Client: The target is a CARD domain-containing protein from Cyanobacteriota: MNASTLRQLWSLIEDTHTNILLEVNDAELIQQLLRRLENQKLISSEEMKVIRAYISSRLPLIRDLAMLRRGCT

The starting nanobody, numbered sequentially along its chain, is: EVQLVESGGGLVQPGGSLRLSCAASGFTFSSYHMGWFRQAPGQEREFVALITLGGGSTDYSDSAKGRFTISRDNAKNTVYLQMNSLKPEDTGVYFCAAISAHGFLWDADDYDYWGQGTQVTVSS

Backbone model:
Amino acid sequence: MNASTLRQLWSLIEDTHTNILLEVNDAELIQQLLRRLENQKLISSEEMKVIRAYISSRLPLIRDLAMLRRGCT
Amino acid sequence: EVQLVESGGGLVQPGGSLRLSCAASGFTFSSYHMGWFRQAPGQEREFVALITLGGGSTDYSDSAKGRFTISRDNAKNTVYLQMNSLKPEDTGVYFCAAISAHGFLWDADDYDYWGQGTQVTVSS
């Protein structure tokens, strides 16, 4: 995954409402983020696999950052 | 007045280990995410590892995953990088850096404060 795609993905996460990042289950969160990223750019099926694995392995990080955005510690 | 001071670098054989420390002062350490970056001669700084401000989550570059461990001690204002199974390609200057809660944690350009660096050399 290139740096531009990585930055776009994390910008999308930052723009996602914190309730969604914290309360939606793992599978639905992955699907929502992938769908939104696909709406912004063309992604090959091979690149989609890489991005899905990336998000899946980082769900705890994504949720922790969302909690910190809300000021919860 | 902000200072980040790295230590623990040195010369080590391939397969060896080093533990880097970064002592922080002059800012509210517990309010910052921390990262380690490295730079080989003639190269740009590259992301190695990050840890969130509460220490709840970490992330690593592909080259560091499985070999390096970042940790932090907010009571001591210190962040650590345990480096195991070192390879010659790990050679470079290692910098610790701090970024506020807002920013893109994987890009050196987004980090607010930087240490001076500590040299790590992996050579047979």

Consultant: These structures and binding effects are model predictions, so experiments might show something different.

Client: The first variant changes the binder's aspartate 59 to serine, in CDR2. What happens?

Consultant: It is predicted to weaken binding greatly. Asp59 forms a salt bridge with the target's Arg58 and rests against both that residue and Leu61. Serine is shorter and neutral, and the variant has no reliable bound structure. Losing the charge pair is the likely cause. The starting design remains the incumbent.

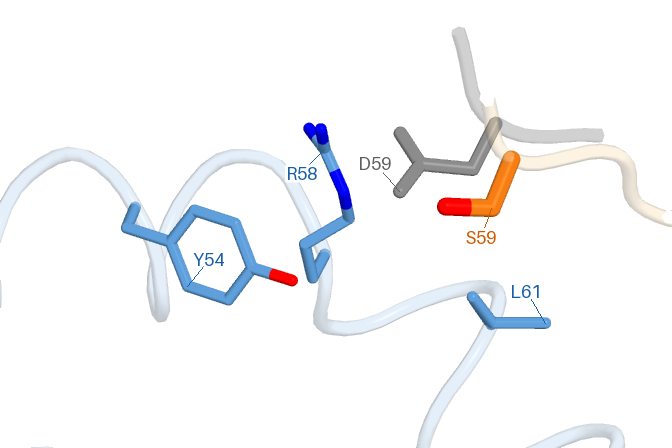
Aspartate 59 to serine, with the old side chain gray, the new one orange, and target residues Tyr54, Arg58 and Leu61 blue. Only one of the repeated predictions is pictured each time, with dashes for its possible hydrogen bonds; a bond that most other predictions lack is treated as absent in the text.

Client: What about serine 57 to leucine together with histidine 102 to tyrosine?

Consultant: The modelled interface deteriorates sharply. Ser57 in CDR2 lies against the target's Leu61 and Asp64, hydrogen bonding to the latter, while His102 in CDR3 only grazes target Glu14. Leucine cannot make that hydrogen bond, but with simultaneous swaps and no dependable pose, neither can be singled out.

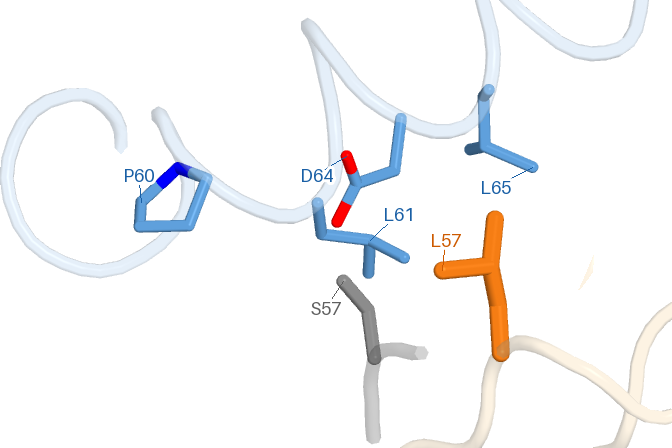
Serine 57 to leucine, beside target Pro60, Leu61, Asp64 and Leu65.

Client: And serine 57 to tyrosine on its own?

Consultant: That is expected to hurt badly. The binder can no longer be placed with confidence. Tyrosine has a hydroxyl too, but carries it at the end of a large ring, so it probably cannot reproduce serine's close hydrogen bond to target Asp64.

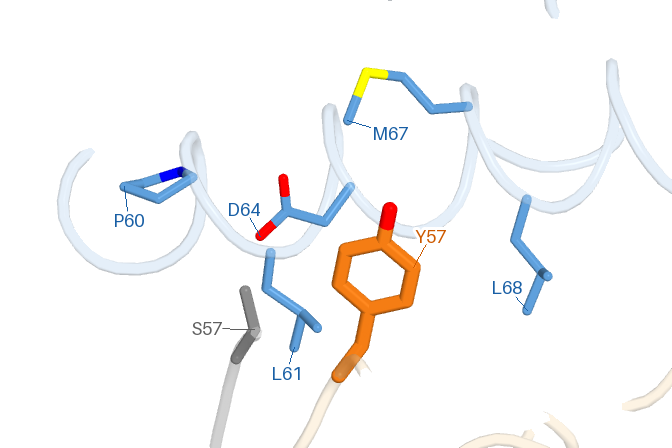
Serine 57 to tyrosine, with target Pro60, Leu61, Asp64, Met67 and Leu68.

Client: In CDR3, how does tryptophan 106 to tyrosine fare?

Consultant: This swap is expected to reduce affinity. Trp106 sits against the target's Leu6, Trp10 and Leu61, a hydrophobic patch spanning separate helices. A smaller, more polar ring may cover it less well, though the variant's pose is too uncertain to show how.

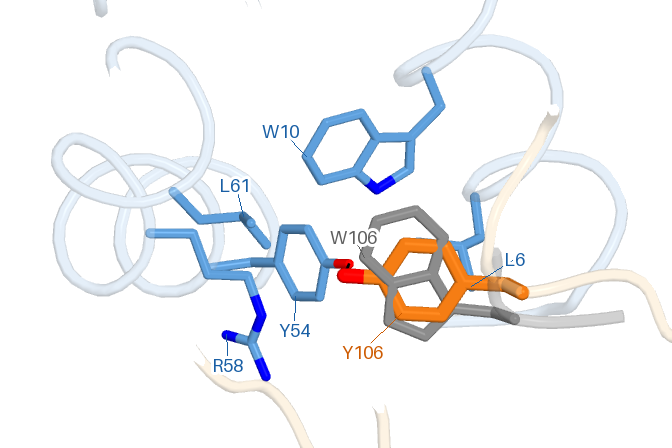
Tryptophan 106 to tyrosine, among target Leu6, Trp10, Tyr54, Arg58 and Leu61.

Client: What does leucine 53 to glutamate do, in CDR2?

Consultant: Predicted binding is essentially unchanged, so the incumbent stays. Both side chains lean on target Leu68. Glutamate's methylene groups may supply enough of that contact while its charge stays exposed to water.

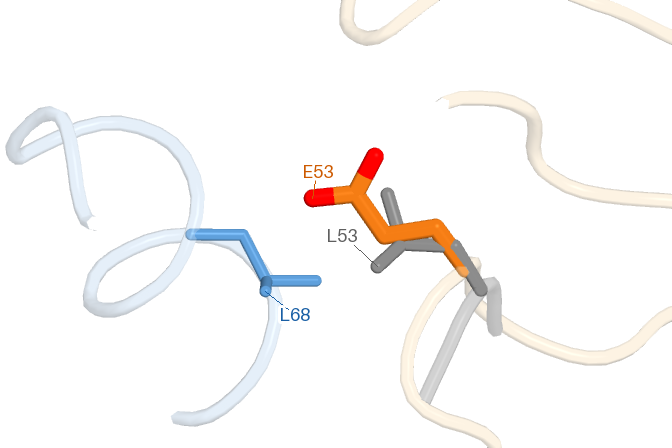
Leucine 53 to glutamate, next to target Leu68.

Client: And glycine 55 to arginine, in the same loop?

Consultant: The modelled interface improves, and this variant becomes the incumbent. Gly55 has no consistent contact with the target, whereas Arg55 lies against its Asp64. A long, positive side chain plausibly suits this acidic spot, although no salt bridge is evident.

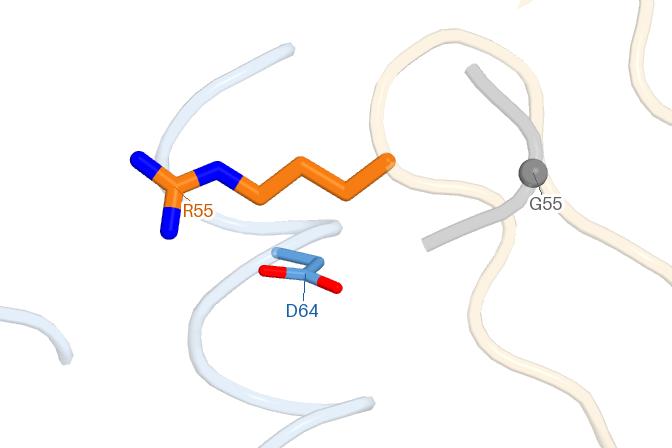
Glycine 55 to arginine near target Asp64, with the old binder laid onto the new pose.

Client: With Arg55 carried forward, what about histidine 33 to lysine, in CDR1?

Consultant: It is expected to reduce affinity severely. His33 only brushes the target's Leu65 and Leu68, yet with lysine no trustworthy pose emerges. A charge beside those leucines may be costly, or histidine may help shape the binder's own loops.

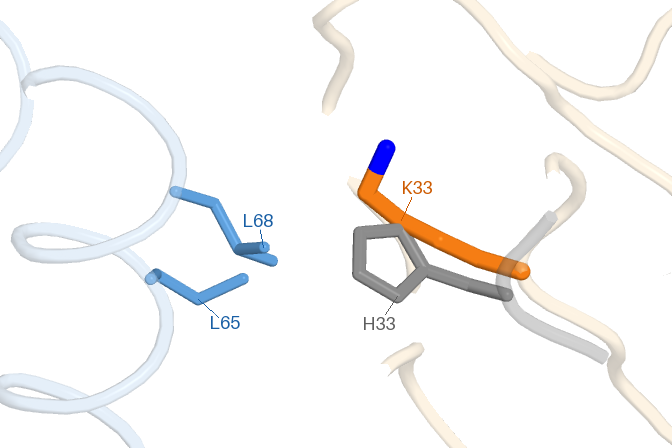
Histidine 33 to lysine, facing target Leu65 and Leu68.

Client: How about tryptophan 106 to phenylalanine?

Consultant: That is predicted to weaken binding. In this incumbent, Trp106 touches the target's Trp10 and Leu61. Phenylalanine keeps only Trp10, and the binder's Phe104 also loses target Leu6. Since phenylalanine has no hydroxyl and still falls short, ring size seems to matter more than polarity.

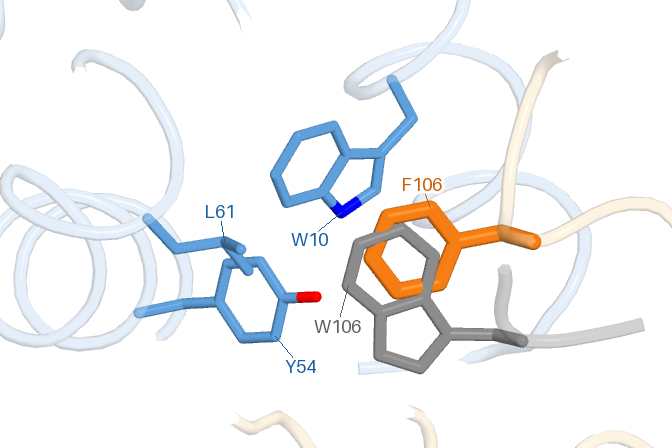
Tryptophan 106 to phenylalanine, with target Trp10, Tyr54 and Leu61.

Client: And phenylalanine 104 to histidine, also in CDR3?

Consultant: The modelled interface comes out about level, and the swap is not kept. Phe104 contacts the target's Leu6, Arg7 and Trp10, while histidine meets Trp10, Ser11 and Glu14. Elsewhere, binder His102 gains target Leu68, and binder Trp106 loses target Leu61. The gains and losses appear to cancel.

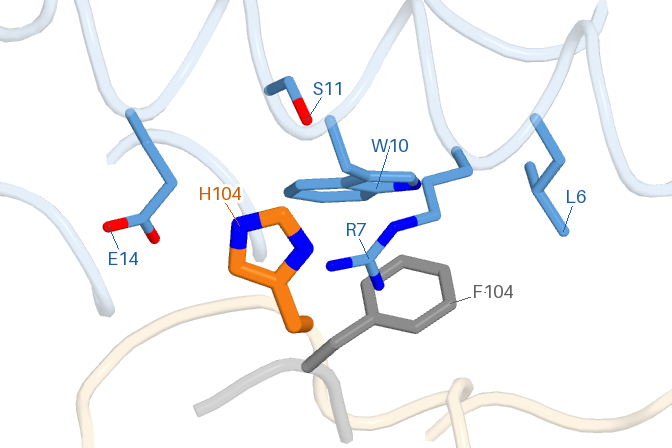
Phenylalanine 104 to histidine, along target Leu6, Arg7, Trp10, Ser11 and Glu14.

Client: What does serine 57 to tyrosine do now that Arg55 is present?

Consultant: It is expected to hurt a great deal. This time there is a pose to read: the ring lies across the target's Pro60, Leu61 and Asp64, but the hydrogen bond to Asp64 disappears, as does binder Arg55's contact with that residue. Touching more surface apparently does not repay those losses.

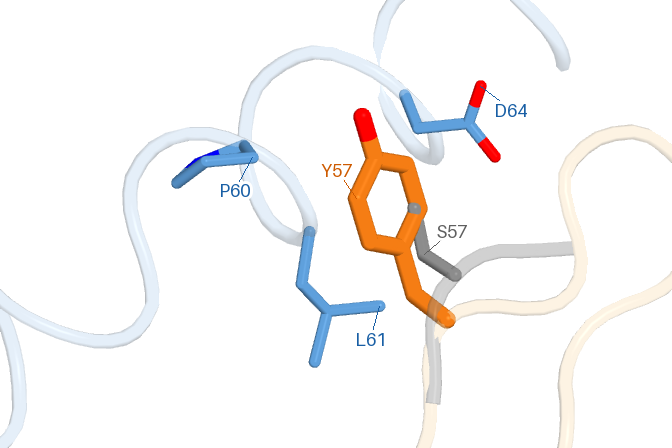
Serine 57 to tyrosine, beside target Pro60, Leu61 and Asp64.

Client: And tryptophan 106 to tyrosine on this incumbent?

Consultant: The modelled interface deteriorates. Like phenylalanine, tyrosine holds on to target Trp10 and lets go of Leu61. That fits the idea that tryptophan's fused rings cover a breadth of surface that a single ring cannot.

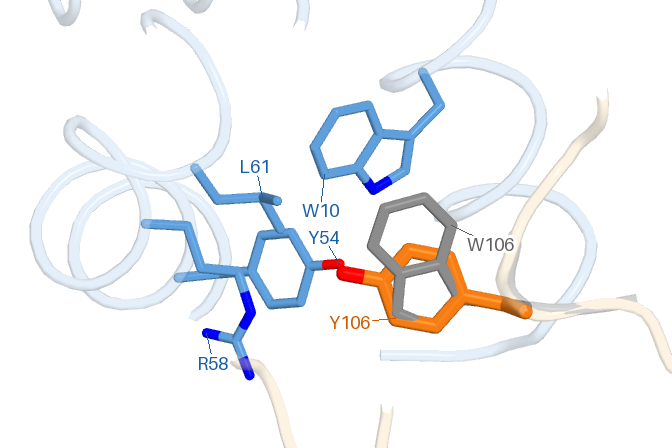
Tryptophan 106 to tyrosine, with target Trp10, Tyr54, Arg58 and Leu61.

Client: Suppose serine 57 to tyrosine and tryptophan 106 to tyrosine are combined?

Consultant: Together they are predicted to weaken binding greatly. Tyr57 touches the target's Pro60, Leu61 and Asp64 without the hydrogen bond, Tyr106 retains only target Trp10, and binder Asp59 slips off target Leu61. Each swap is unfavorable alone, and nothing suggests that either compensates for the other.

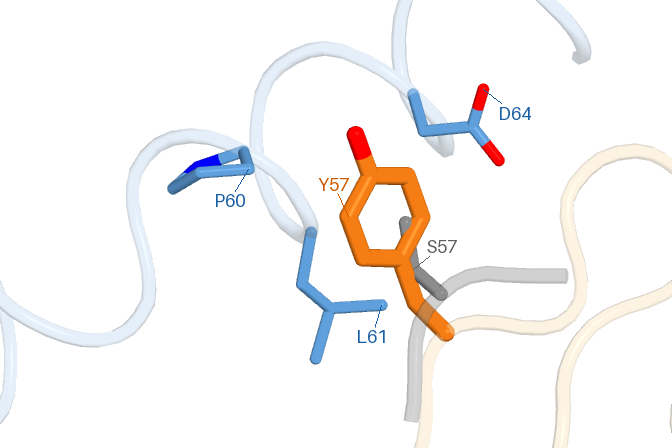
Serine 57 to tyrosine, shown with target Pro60, Leu61 and Asp64.

Client: Back in CDR1, what about histidine 33 to tryptophan?

Consultant: A large drop in affinity is expected. Histidine's light touch on the target's Leu65 and Leu68 gives way to a complex that cannot be modelled reliably. Since lysine and tryptophan both fare so poorly, histidine's size and shape may be what count. Its sparse contacts alone do not explain the sensitivity.

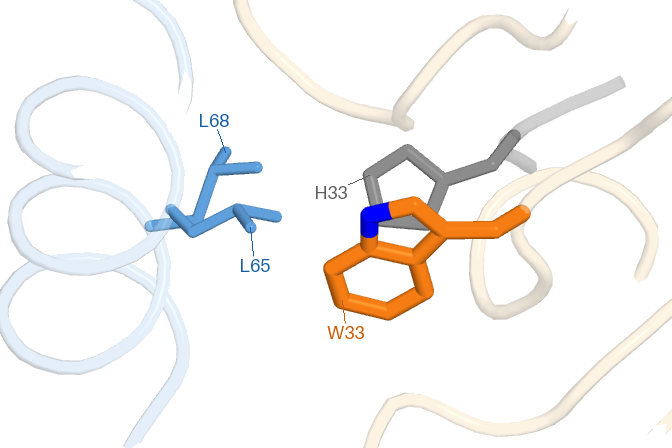
Histidine 33 to tryptophan, opposite target Leu65 and Leu68.

Client: What happens with serine 57 to alanine?

Consultant: It is expected to hurt, though less than tyrosine. Alanine still fits against the target's Leu61 and Asp64 but has no hydroxyl to bond with the carboxylate. The binder's Thr52 picks up a hydrogen bond to Asp64, evidently without making up the difference. This suggests that both compactness and the hydroxyl matter.

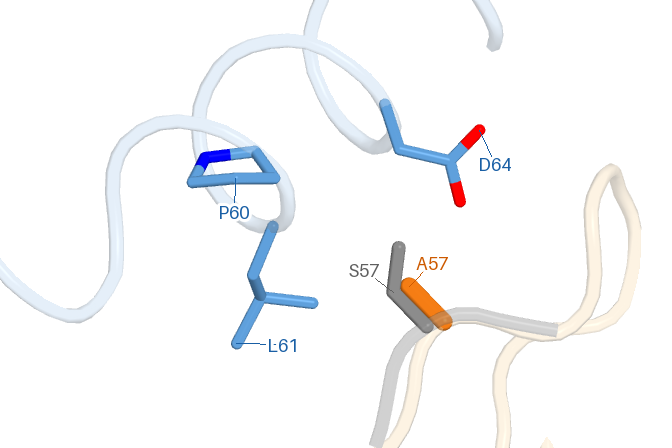
Serine 57 to alanine, near target Pro60, Leu61 and Asp64.

Client: And glycine 56 to tyrosine with serine 57 to threonine?

Consultant: The pair is predicted to strengthen binding, and both swaps join Arg55 in the incumbent. Thr57 preserves serine's contacts, including the hydrogen bond to target Asp64, and adds target Pro60. Tyr56 just skims Asp64, where glycine has no lasting contact. The binder's Thr52 now touches and hydrogen bonds to Asp64, and the Arg55 backbone bonds to it too. The loop seems to hold that aspartate more fully, but neither swap is tested alone, so the credit cannot be divided.

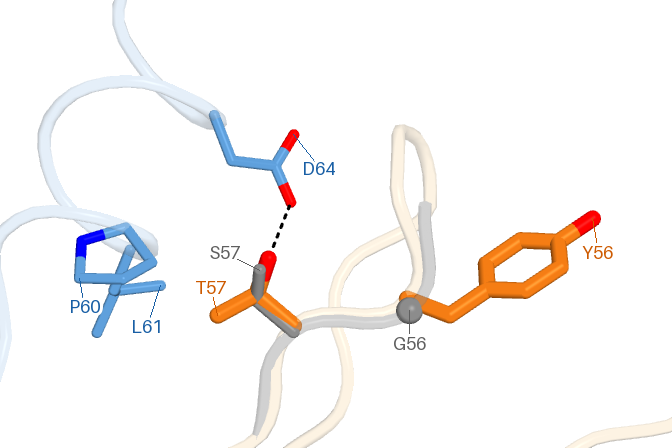
Serine 57 to threonine and glycine 56 to tyrosine, with target Pro60, Leu61 and Asp64.

Client: From there, what does aspartate 110 to phenylalanine do, in CDR3?

Consultant: It is expected to enhance affinity, and it is carried forward. Asp110 gives up a salt bridge with target Arg7, and Phe110 makes no stable target contact in return. However, binder His102 gains the target's Leu68 and Arg69, and binder Phe104 trades target Leu6 for Ser11. Framework Lys65 no longer sits near the like charge of target Arg58, while binder Asp59 loses target Leu61. The benefit may come indirectly from a shift in how the binder sits, since position 110's own contacts do not explain it.

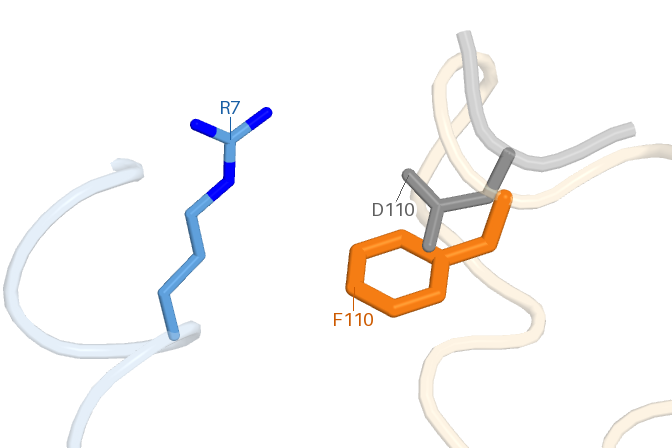
Aspartate 110 to phenylalanine, with target Arg7.

Client: How about leucine 53 to proline plus tryptophan 106 to tyrosine?

Consultant: The modelled interface deteriorates severely. Pro53 still meets target Leu68, but where this incumbent's Trp106 touches the target's Leu6, Arg7 and Trp10, tyrosine keeps only Trp10. Binder Asp109 loses its salt bridge to target Arg7, and binder Lys65 again approaches target Arg58. His102 moves from target Leu68 to Glu14, and Phe104 from target Ser11 to Leu6. This variant alone cannot show which swap is responsible.

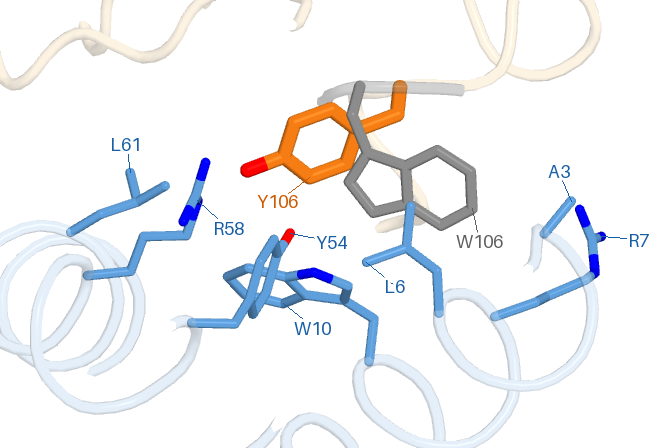
Tryptophan 106 to tyrosine, amid target residues including Leu6, Arg7, Trp10 and Leu61.

Client: And tryptophan 106 to tyrosine alone, on the same incumbent?

Consultant: That is predicted to weaken binding greatly. Tyr106 keeps target Trp10, reaches Leu61 and hydrogen bonds to Arg58, but leaves Leu6 and Arg7. Binder Asp59 no longer nestles against target Arg58, nor binder Phe104 against target Arg7. So tyrosine is enough for a large predicted loss without the proline, and its new hydrogen bond seems a poor substitute for tryptophan's coverage.

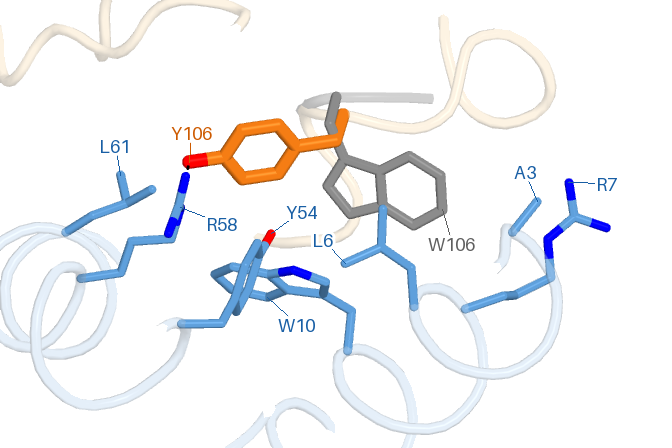
Tryptophan 106 to tyrosine, with target residues including Leu6, Arg7, Trp10, Arg58 and Leu61.

Client: What about threonine 57 to tyrosine?

Consultant: Expected affinity falls steeply, and the incumbent stands. Thr57 touches the target's Leu61 and Asp64 and hydrogen bonds to the aspartate, whereas the tyrosine variant finds no convincing pose. As when it replaces serine, the ring is probably too bulky to preserve that bond.

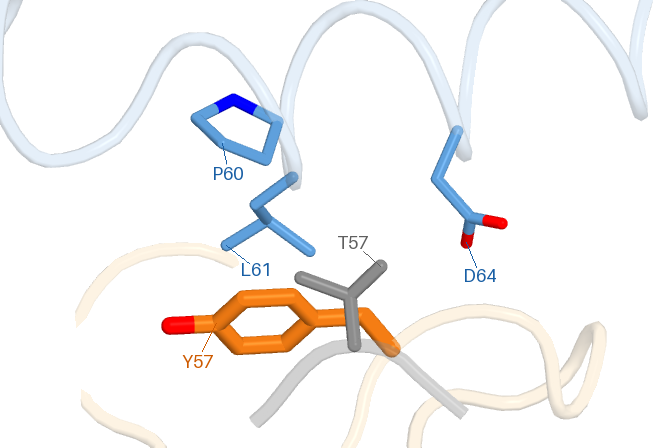
Threonine 57 to tyrosine, beside target Pro60, Leu61 and Asp64.

Client: Which design comes out best overall?

Consultant: The one carrying glycine 55 to arginine, glycine 56 to tyrosine, serine 57 to threonine and aspartate 110 to phenylalanine. It is predicted to bind far better than the start, and its interface is modelled with confidence. Its sequence is: EVQLVESGGGLVQPGGSLRLSCAASGFTFSSYHMGWFRQAPGQEREFVALITLGRYTTDYSDSAKGRFTISRDNAKNTVYLQMNSLKPEDTGVYFCAAISAHGFLWDADFYDYWGQGTQVTVSS

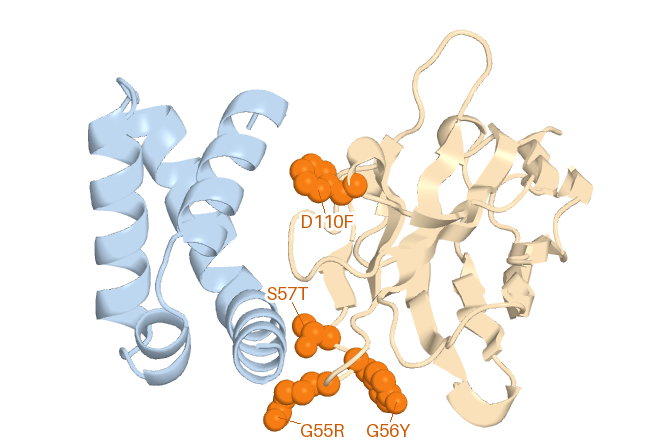
The whole final complex, with the target pale blue, the binder pale orange and the side chains that differ from the start as orange spheres.

Client: So what does this target want from a binder?

Consultant: The predictions favor a CDR2 that surrounds target Asp64 with hydrogen bonds, here from Thr52, Thr57 and the backbone of Arg55. Position 57 does best with a small hydroxyl side chain, either serine or threonine, the latter seen only alongside Tyr56. Arginine is preferred to glycine at 55, and aspartate at 59 supplies a charge partner for target Arg58.

In CDR3, they favor tryptophan at 106 against the target's Leu6, Arg7 and Trp10, supported by a ring at 104, where phenylalanine and histidine do about equally well. The binder's Asp107 and Asp109 pair with target Arg7, which may be why 110 can give up its charge for phenylalanine. Binder His33 and Leu105 cover target Leu65, while binder Leu53 and His102 cover target Leu68, with glutamate also tolerated at 53.

The predictions argue against bulk or loss of the hydroxyl at 57, a smaller aromatic ring at 106, and serine at 59. They also disfavor lysine or tryptophan at 33, however light that histidine's contact first appears.